The binder covers two parts of an N-acetylglutamate synthase (GNAT family) from Thermoactinomycetaceae: a largely hydrophobic patch of helices and neighbouring strands, and an exposed strand near the C-terminus. All structures and outcomes here are computed, so even plausible effects on binding remain unmeasured.

Target sequence: MYSVRQANTKDRETIVRLLRQASVSDWGVECHPENFLMVDDCRSHQSVGTVGLEVYGTKGVLRSFVLEKRFRNAKSILELIGVILSHVQRSSLQEIYLITGINPDIFQVFGFEPLDWESLPEEIRSSAQNRNVGPQEGIPMIYRCGNNSSTKIEWDSKKV

Starting 83-residue minibinder: MTIQVIVDGRLYTARLTPYNSLQAVTNPKAHREFRRRVRRHVREDMGPEEVLRLIERELENFKQYLIRMIERAMEENGGFRIN

Predicted starting complex, target first:
């Protein structure tokens, strides 16, 4: 069971440790730890991992997703993407971006679509550049928050 | 979140949680794939409660499909990375 919360200044050391253990840039953590989300184990209350969520008006970017080694498995990752997207859907954001370091097909299953680097909002491209992330390091993707995530399925048993 | 099913005018509600990995059914492509999977298994002799149990089973099957996709992506890329 996992919960997601916005980080505060007391989380700085944990965030830096997680990022460095994964060989990921800690750019922005010292000055703006609030741009990160903490993922906690509900049973132990221990930190499980972190992900950056930087907000620019109605747009956000997910960055630097890292987990403790014992949670680096497909089941945990799927569950954590689910809780992160649920967290985002409760926000006022209209669009969420990420830059994948892996095959983008998996992110398309979650509703992301690829886009060109030139199509990234300037603030999000600048954030990536500050972390030394450019076109060679990944593929930008966009998720459009918008339609109600509740789904109504209607069945007519006579048409089956 | 919840998924609502209307069968012959009766409303049924299944509970979706982040832990059963149903965020994938909230986007148009994943929703179409999930519906396609459910439709393949619905039979004319199924009552509404059987349809709801099928929907719950297919949600779990879809979760396992996503886990396998993530496993393959991690193997191919040496891990799971958002930069």

Each step changes the parent sequence, the best binder design so far, and is compared with it.

## Step 1: first strand and third helix

Q4→M + I67→G gives a poorer predicted binder. M4 keeps a backbone hydrogen bond to target I153 but loses the one to T151. In the third helix, I67 rested against target K75 and L78, whereas glycine hardly reaches the surface. Glycine also tends to destabilize helices, which may add to the cost.

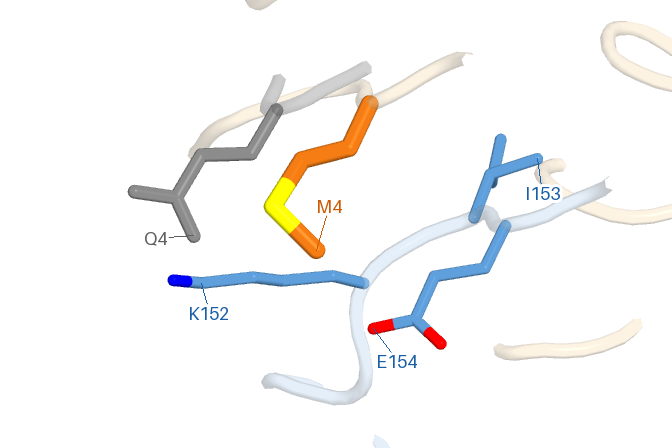
Q4→M beside target K152, I153 and E154, with the old side chain gray, the new one orange and target residues blue. These views use one predicted model apiece and draw its polar contacts as dashes; a bond that most other predictions lack is treated as absent in the text.

## Step 2: first and second helices

With Q23→K + R35→K, the design is neither a better nor a poorer predicted binder. Position 23 gives up contact with target G82 and L85 and a hydrogen bond to S86, while K35 picks up target I153. The loss and gain may offset each other.

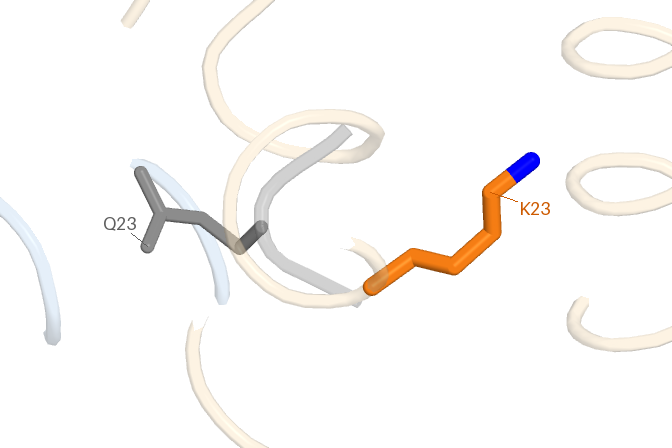
Q23→K, with no target residue near enough to draw.

## Step 3: two helices and the tail

R35→L + I70→Y + G79→D + I82→F makes a far poorer predicted binder. No reliable placement emerges, so the new contacts are unknown. I70 sat among target A74, I77, L78 and I106, and binder I82 against target F65, L98 and F107. Aromatic rings might crowd either site.

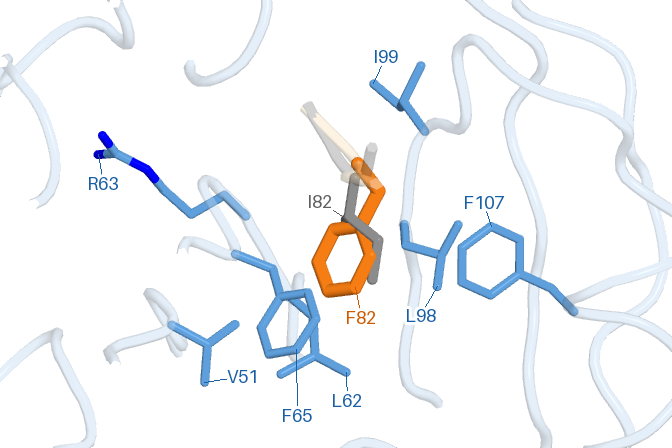
I82→F near target F65, L98 and F107.

## Step 4: two helices and the tail

Q23→M + R37→Q + V42→I + I82→V yields a better predicted binder. M23 moves to target I153, while binder L22 and V25 gain contact with target F110, and L22 with L78. I42 holds target W155, and Q37 stays off the interface. V82 touches fewer side chains but keeps its backbone bonds to target S64 and F65. The first helix's new hydrophobic contacts may explain the gain, though no change is isolated. All four enter the parent sequence.

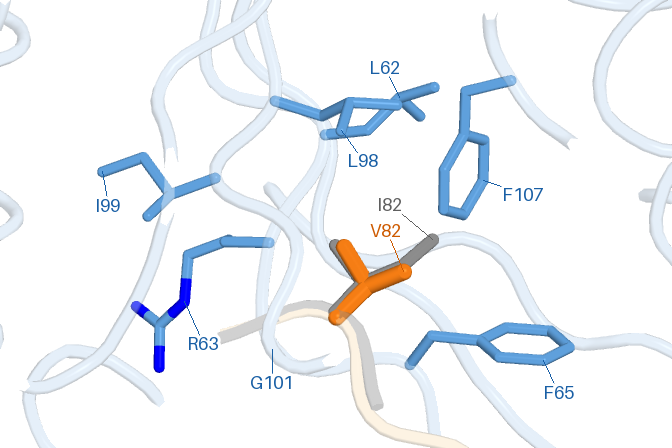
I82→V near target F65, L98 and F107.

## Step 5: second and third helices

The pair H41→F + M69→R is a poorer predicted binder. Neither residue at 41 engages the target consistently. M69 lay across target D105, I106 and V109, but arginine retains only I106, suggesting that a charged side chain covers this mostly nonpolar patch less well.

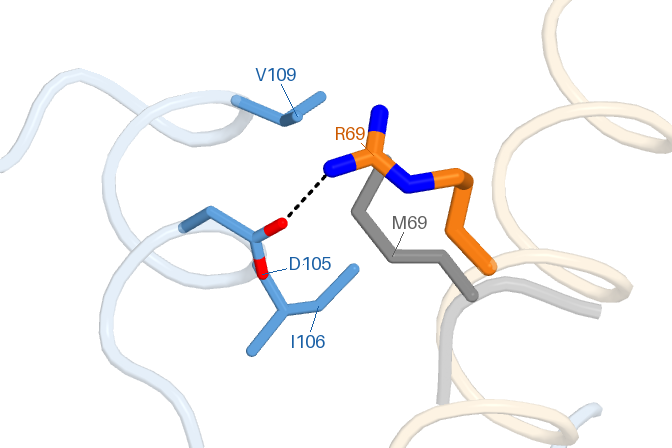
M69→R beside target D105, I106 and V109.

## Step 6: first strand, third helix and tail

Q4→W + F62→Y + M74→N + N83→S produces a far poorer predicted binder. W4 adds a backbone bond to target T151, and position 62 stays marginal. Short, polar N74 only grazes target A74 and I77, which methionine covered. S83 bonds to the backbone of target S64 and I99 but loses R131, V133 and E137. The losses at 74 and 83 are the likelier causes.

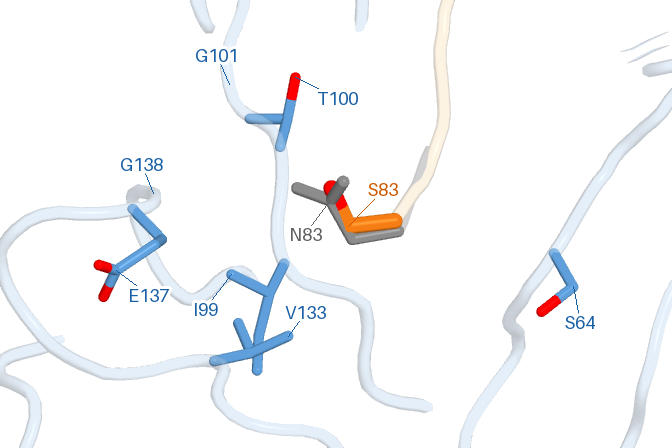
N83→S near target S64, I99, V133 and E137.

## Step 7: first strand and two helices

V5→Y + I6→F + R39→N + E76→M leaves an equally good predicted binder. Y5 trades target W155 for I153, F6 loses a backbone bond to W155, and N39 lets go of the same tryptophan. Position 76 has little contact either way. This arrangement along the target's strand appears replaceable.

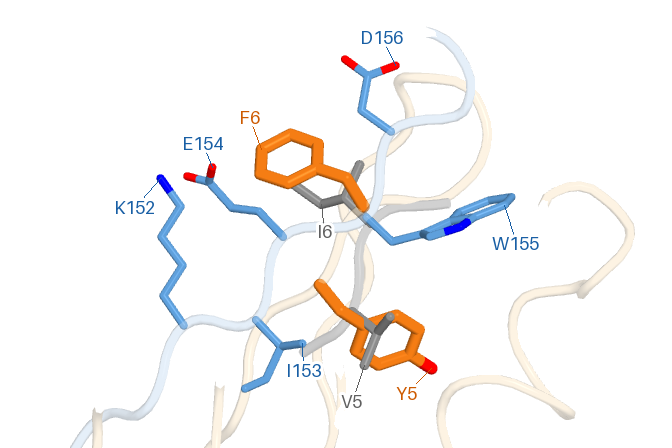
V5→Y + I6→F along target K152 to D156.

## Step 8: first helix, loop and third helix

A far poorer predicted binder results from L22→F + N27→A + I67→V + I70→R. Its position on the target is too uncertain to read. Previously, L22 touched target L78 and F110, N27 bonded to the backbone of target Q108 and V109, and I67 met target K75 and L78. Arginine at 70 would bring charge into a nonpolar site, a plausible but unisolated cause.

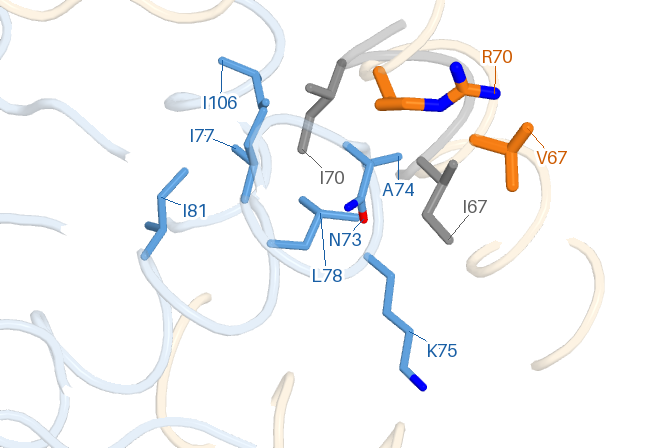
I67→V + I70→R near target A74, K75, I77, L78 and I106.

## Step 9: third helix and tail

A73→Q + F80→L is a poorer predicted binder. Q73 preserves contact with target I102. F80 filled a pocket of target F65, I77, I81, I102 and F107, and leucine no longer reaches I81. The smaller side chain probably underfills it, although several contacts with target W155 also disappear.

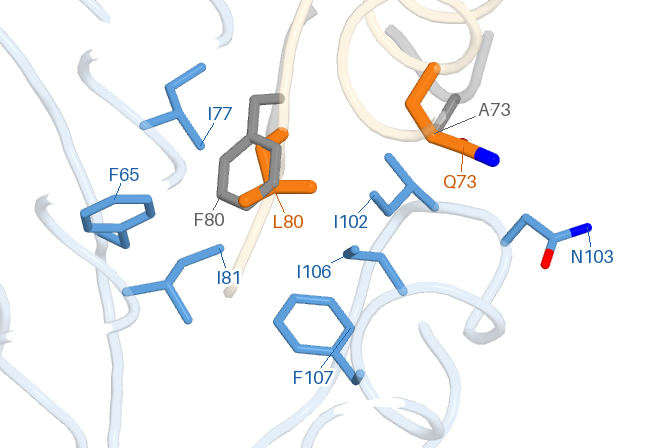
A73→Q + F80→L near target F65, I77, I81, I102 and F107.

## Step 10: third helix and tail

Combining K63→N + I70→F + E71→Q + F80→E gives a far poorer predicted binder. N63 removes a positive charge near target K75, F70 keeps isoleucine's partners and adds target I102, and Q71 still meets target A74. E80, however, abandons the hydrophobic pocket. That is the likeliest cause, since burying a carboxylate is costly.

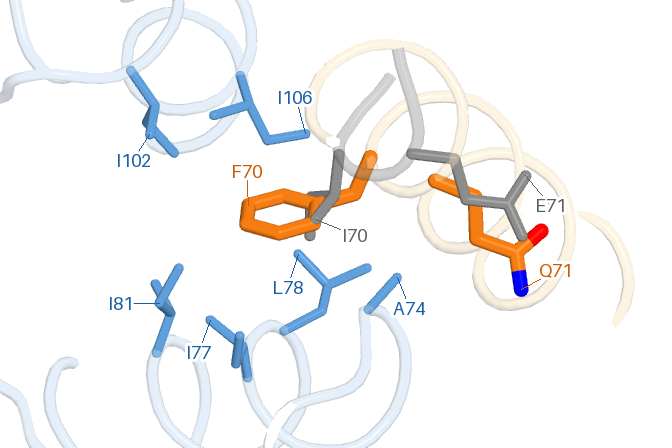
I70→F + E71→Q near target A74, I77, L78 and I106.

## Step 11: tail

After R81→K + V82→I, the design is about as good a predicted binder as the parent sequence. K81 keeps the backbone bond to target G101 but drops a hydrogen bond to E137. I82 adds contact with target F65. Both conservative changes preserve the tail's backbone pairing, which may matter most here.

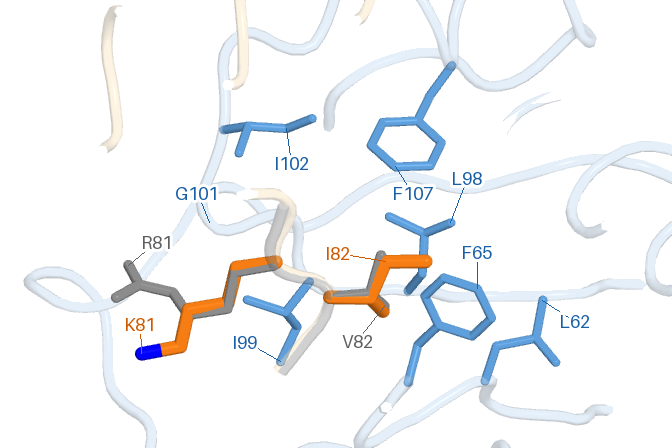
R81→K + V82→I near target F65, G101 and F107.

## Step 12: second and third helices

I42→T + L66→F makes a far poorer predicted binder. Smaller, more polar T42 only brushes target W155. L66 bridged target L78, I106 and V109, while phenylalanine keeps just V109. The ring may fit badly between the helices, as binder L22, V25 and T26 also lose contacts.

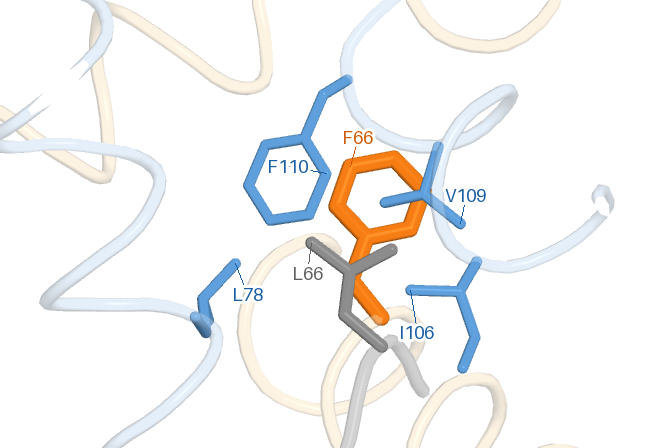
L66→F near target L78, I106, V109 and F110.

## Step 13: two helices and the tail

With R39→L + A73→K + F80→K + N83→L, the design is a far poorer predicted binder. It also sits differently. L39 retains target W155, and K73 moves from target I102 to N103 and I106. K80 leaves the pocket, as glutamate did, while L83 turns toward target F65 and F107 and loses asparagine's hydrogen bonds. Disrupted anchoring of the tail probably dominates.

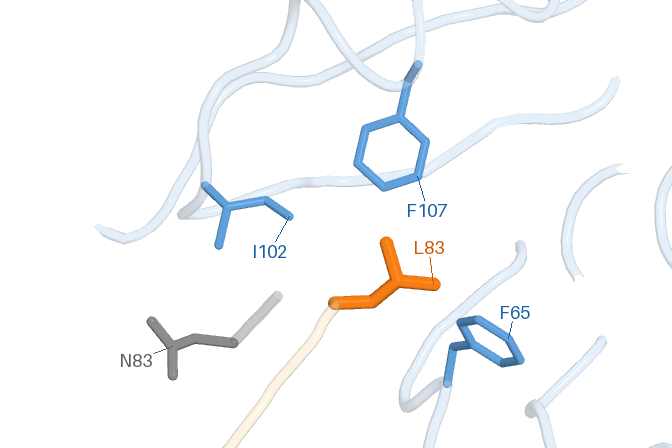
N83→L near target F65, I102 and F107.

## Step 14: two helices and the tail

V25→I + I67→L + M69→R + V82→I yields a poorer predicted binder. As the binder repositions, L67 adds target A74, and I82 adds target F65 and L98. However, I25 loses target F110, and R69 only skims target D105, I106 and V109. Together with step 5, this suggests that methionine suits position 69 better than arginine.

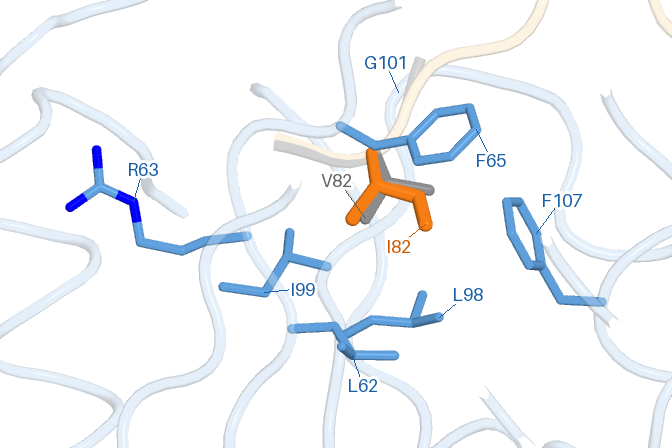
V82→I near target F65, L98 and F107.

## Step 15: first and third helices

P18→R + Y19→K + M23→F + E71→R is no better and no poorer a predicted binder. R18 reaches target M1, position 19 remains free, F23 exchanges target I153 for T151, and R71 loosens contact with target A74. These positions seem peripheral in this arrangement.

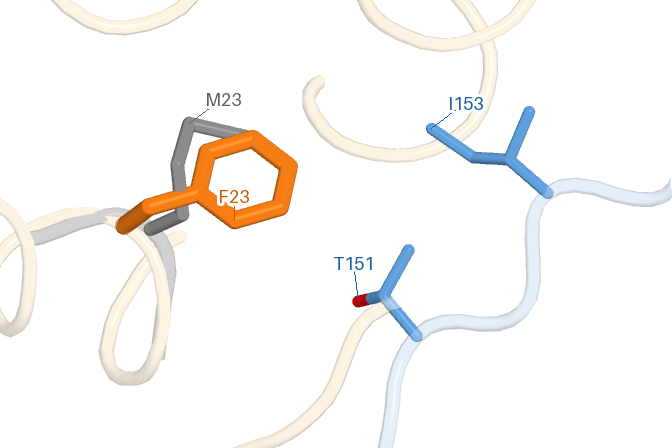
M23→F beside target T151 and I153.

## Step 16: second helix and tail

H41→F + R81→K gives a far better predicted binder. Where histidine made no lasting contact, F41 now lies against target I153 and W155, nonpolar partners suited to its ring. K81 keeps target G101 and loses E137. The binder resettles: first-strand residues I3, Q4 and V5 lose contacts, while G9 and R10 engage target S157, K158 and V160.

R81→K brought no evident gain in step 11, so F41 may drive this rearrangement. Yet F41 did not engage alongside R69 in step 5, so its effect seems to depend on context. Both changes enter the parent sequence.

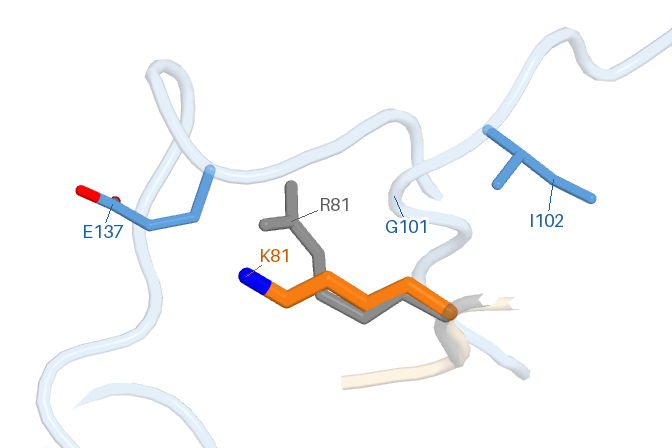
R81→K near target G101, I102 and E137.

## Step 17: two helices and the tail

F34→M + F41→Y + M69→I + F80→L is a far poorer predicted binder. M34 still meets target I153, but Y41 loses both I153 and W155, perhaps because its hydroxyl resists burial. I69 keeps only target V109, and L80 again misses target I81, though it adds I106. The binder moves, returning its first strand to the target and losing the G9 and R10 contacts.

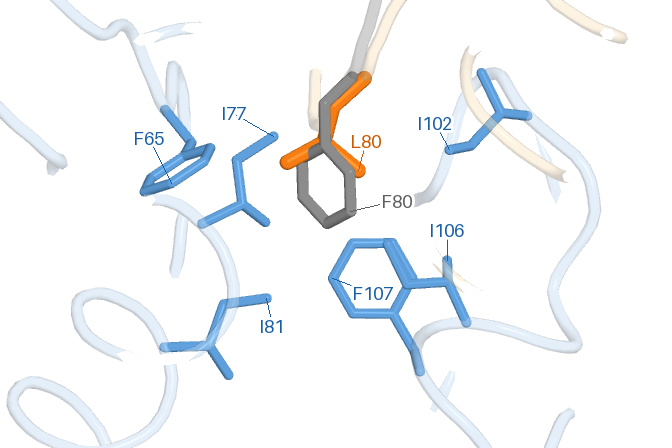
F80→L near target F65, I77, I81 and F107.

## What the predictions favor

The best design, from step 16, carries Q23→M + R37→Q + H41→F + V42→I + R81→K + I82→V and is a far better predicted binder than the start.

Final sequence: MTIQVIVDGRLYTARLTPYNSLMAVTNPKAHREFRRQVRRFIREDMGPEEVLRLIERELENFKQYLIRMIERAMEENGGFKVN

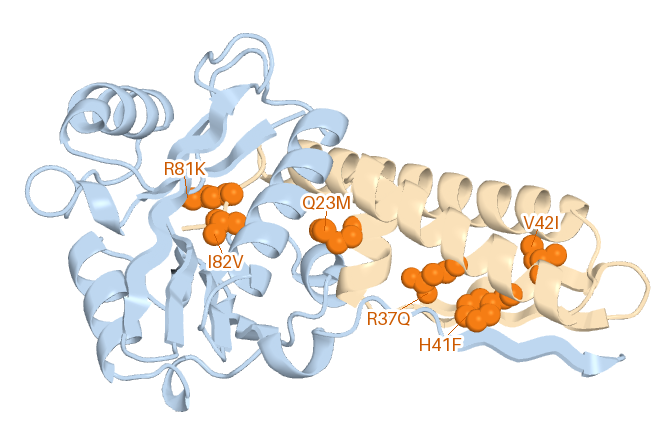
The final complex, with the target pale blue, the binder pale orange and side chains that differ from the start as orange spheres.

The predictions favor phenylalanine at binder position 80, filling the pocket around target F65, I81 and F107. They favor aliphatic L66 and I70, flanked by M69 and M74, over target I77, L78, I106 and V109, with binder L22 covering target F110. The tail pairs through its backbone, accepting valine or isoleucine at 82, and N83 supplies further hydrogen bonds. At the other site, binder F41 and I42 cover target W155 while the binder's second strand pairs with the target's C-terminal strand.

Because changes came in groups, the cautions are inferences: avoid charge at 69, 70 and 80, aromatic bulk at 66 and 70, glycine at 67, smaller side chains at 74 and 80, and added hydroxyls at 41 and 42.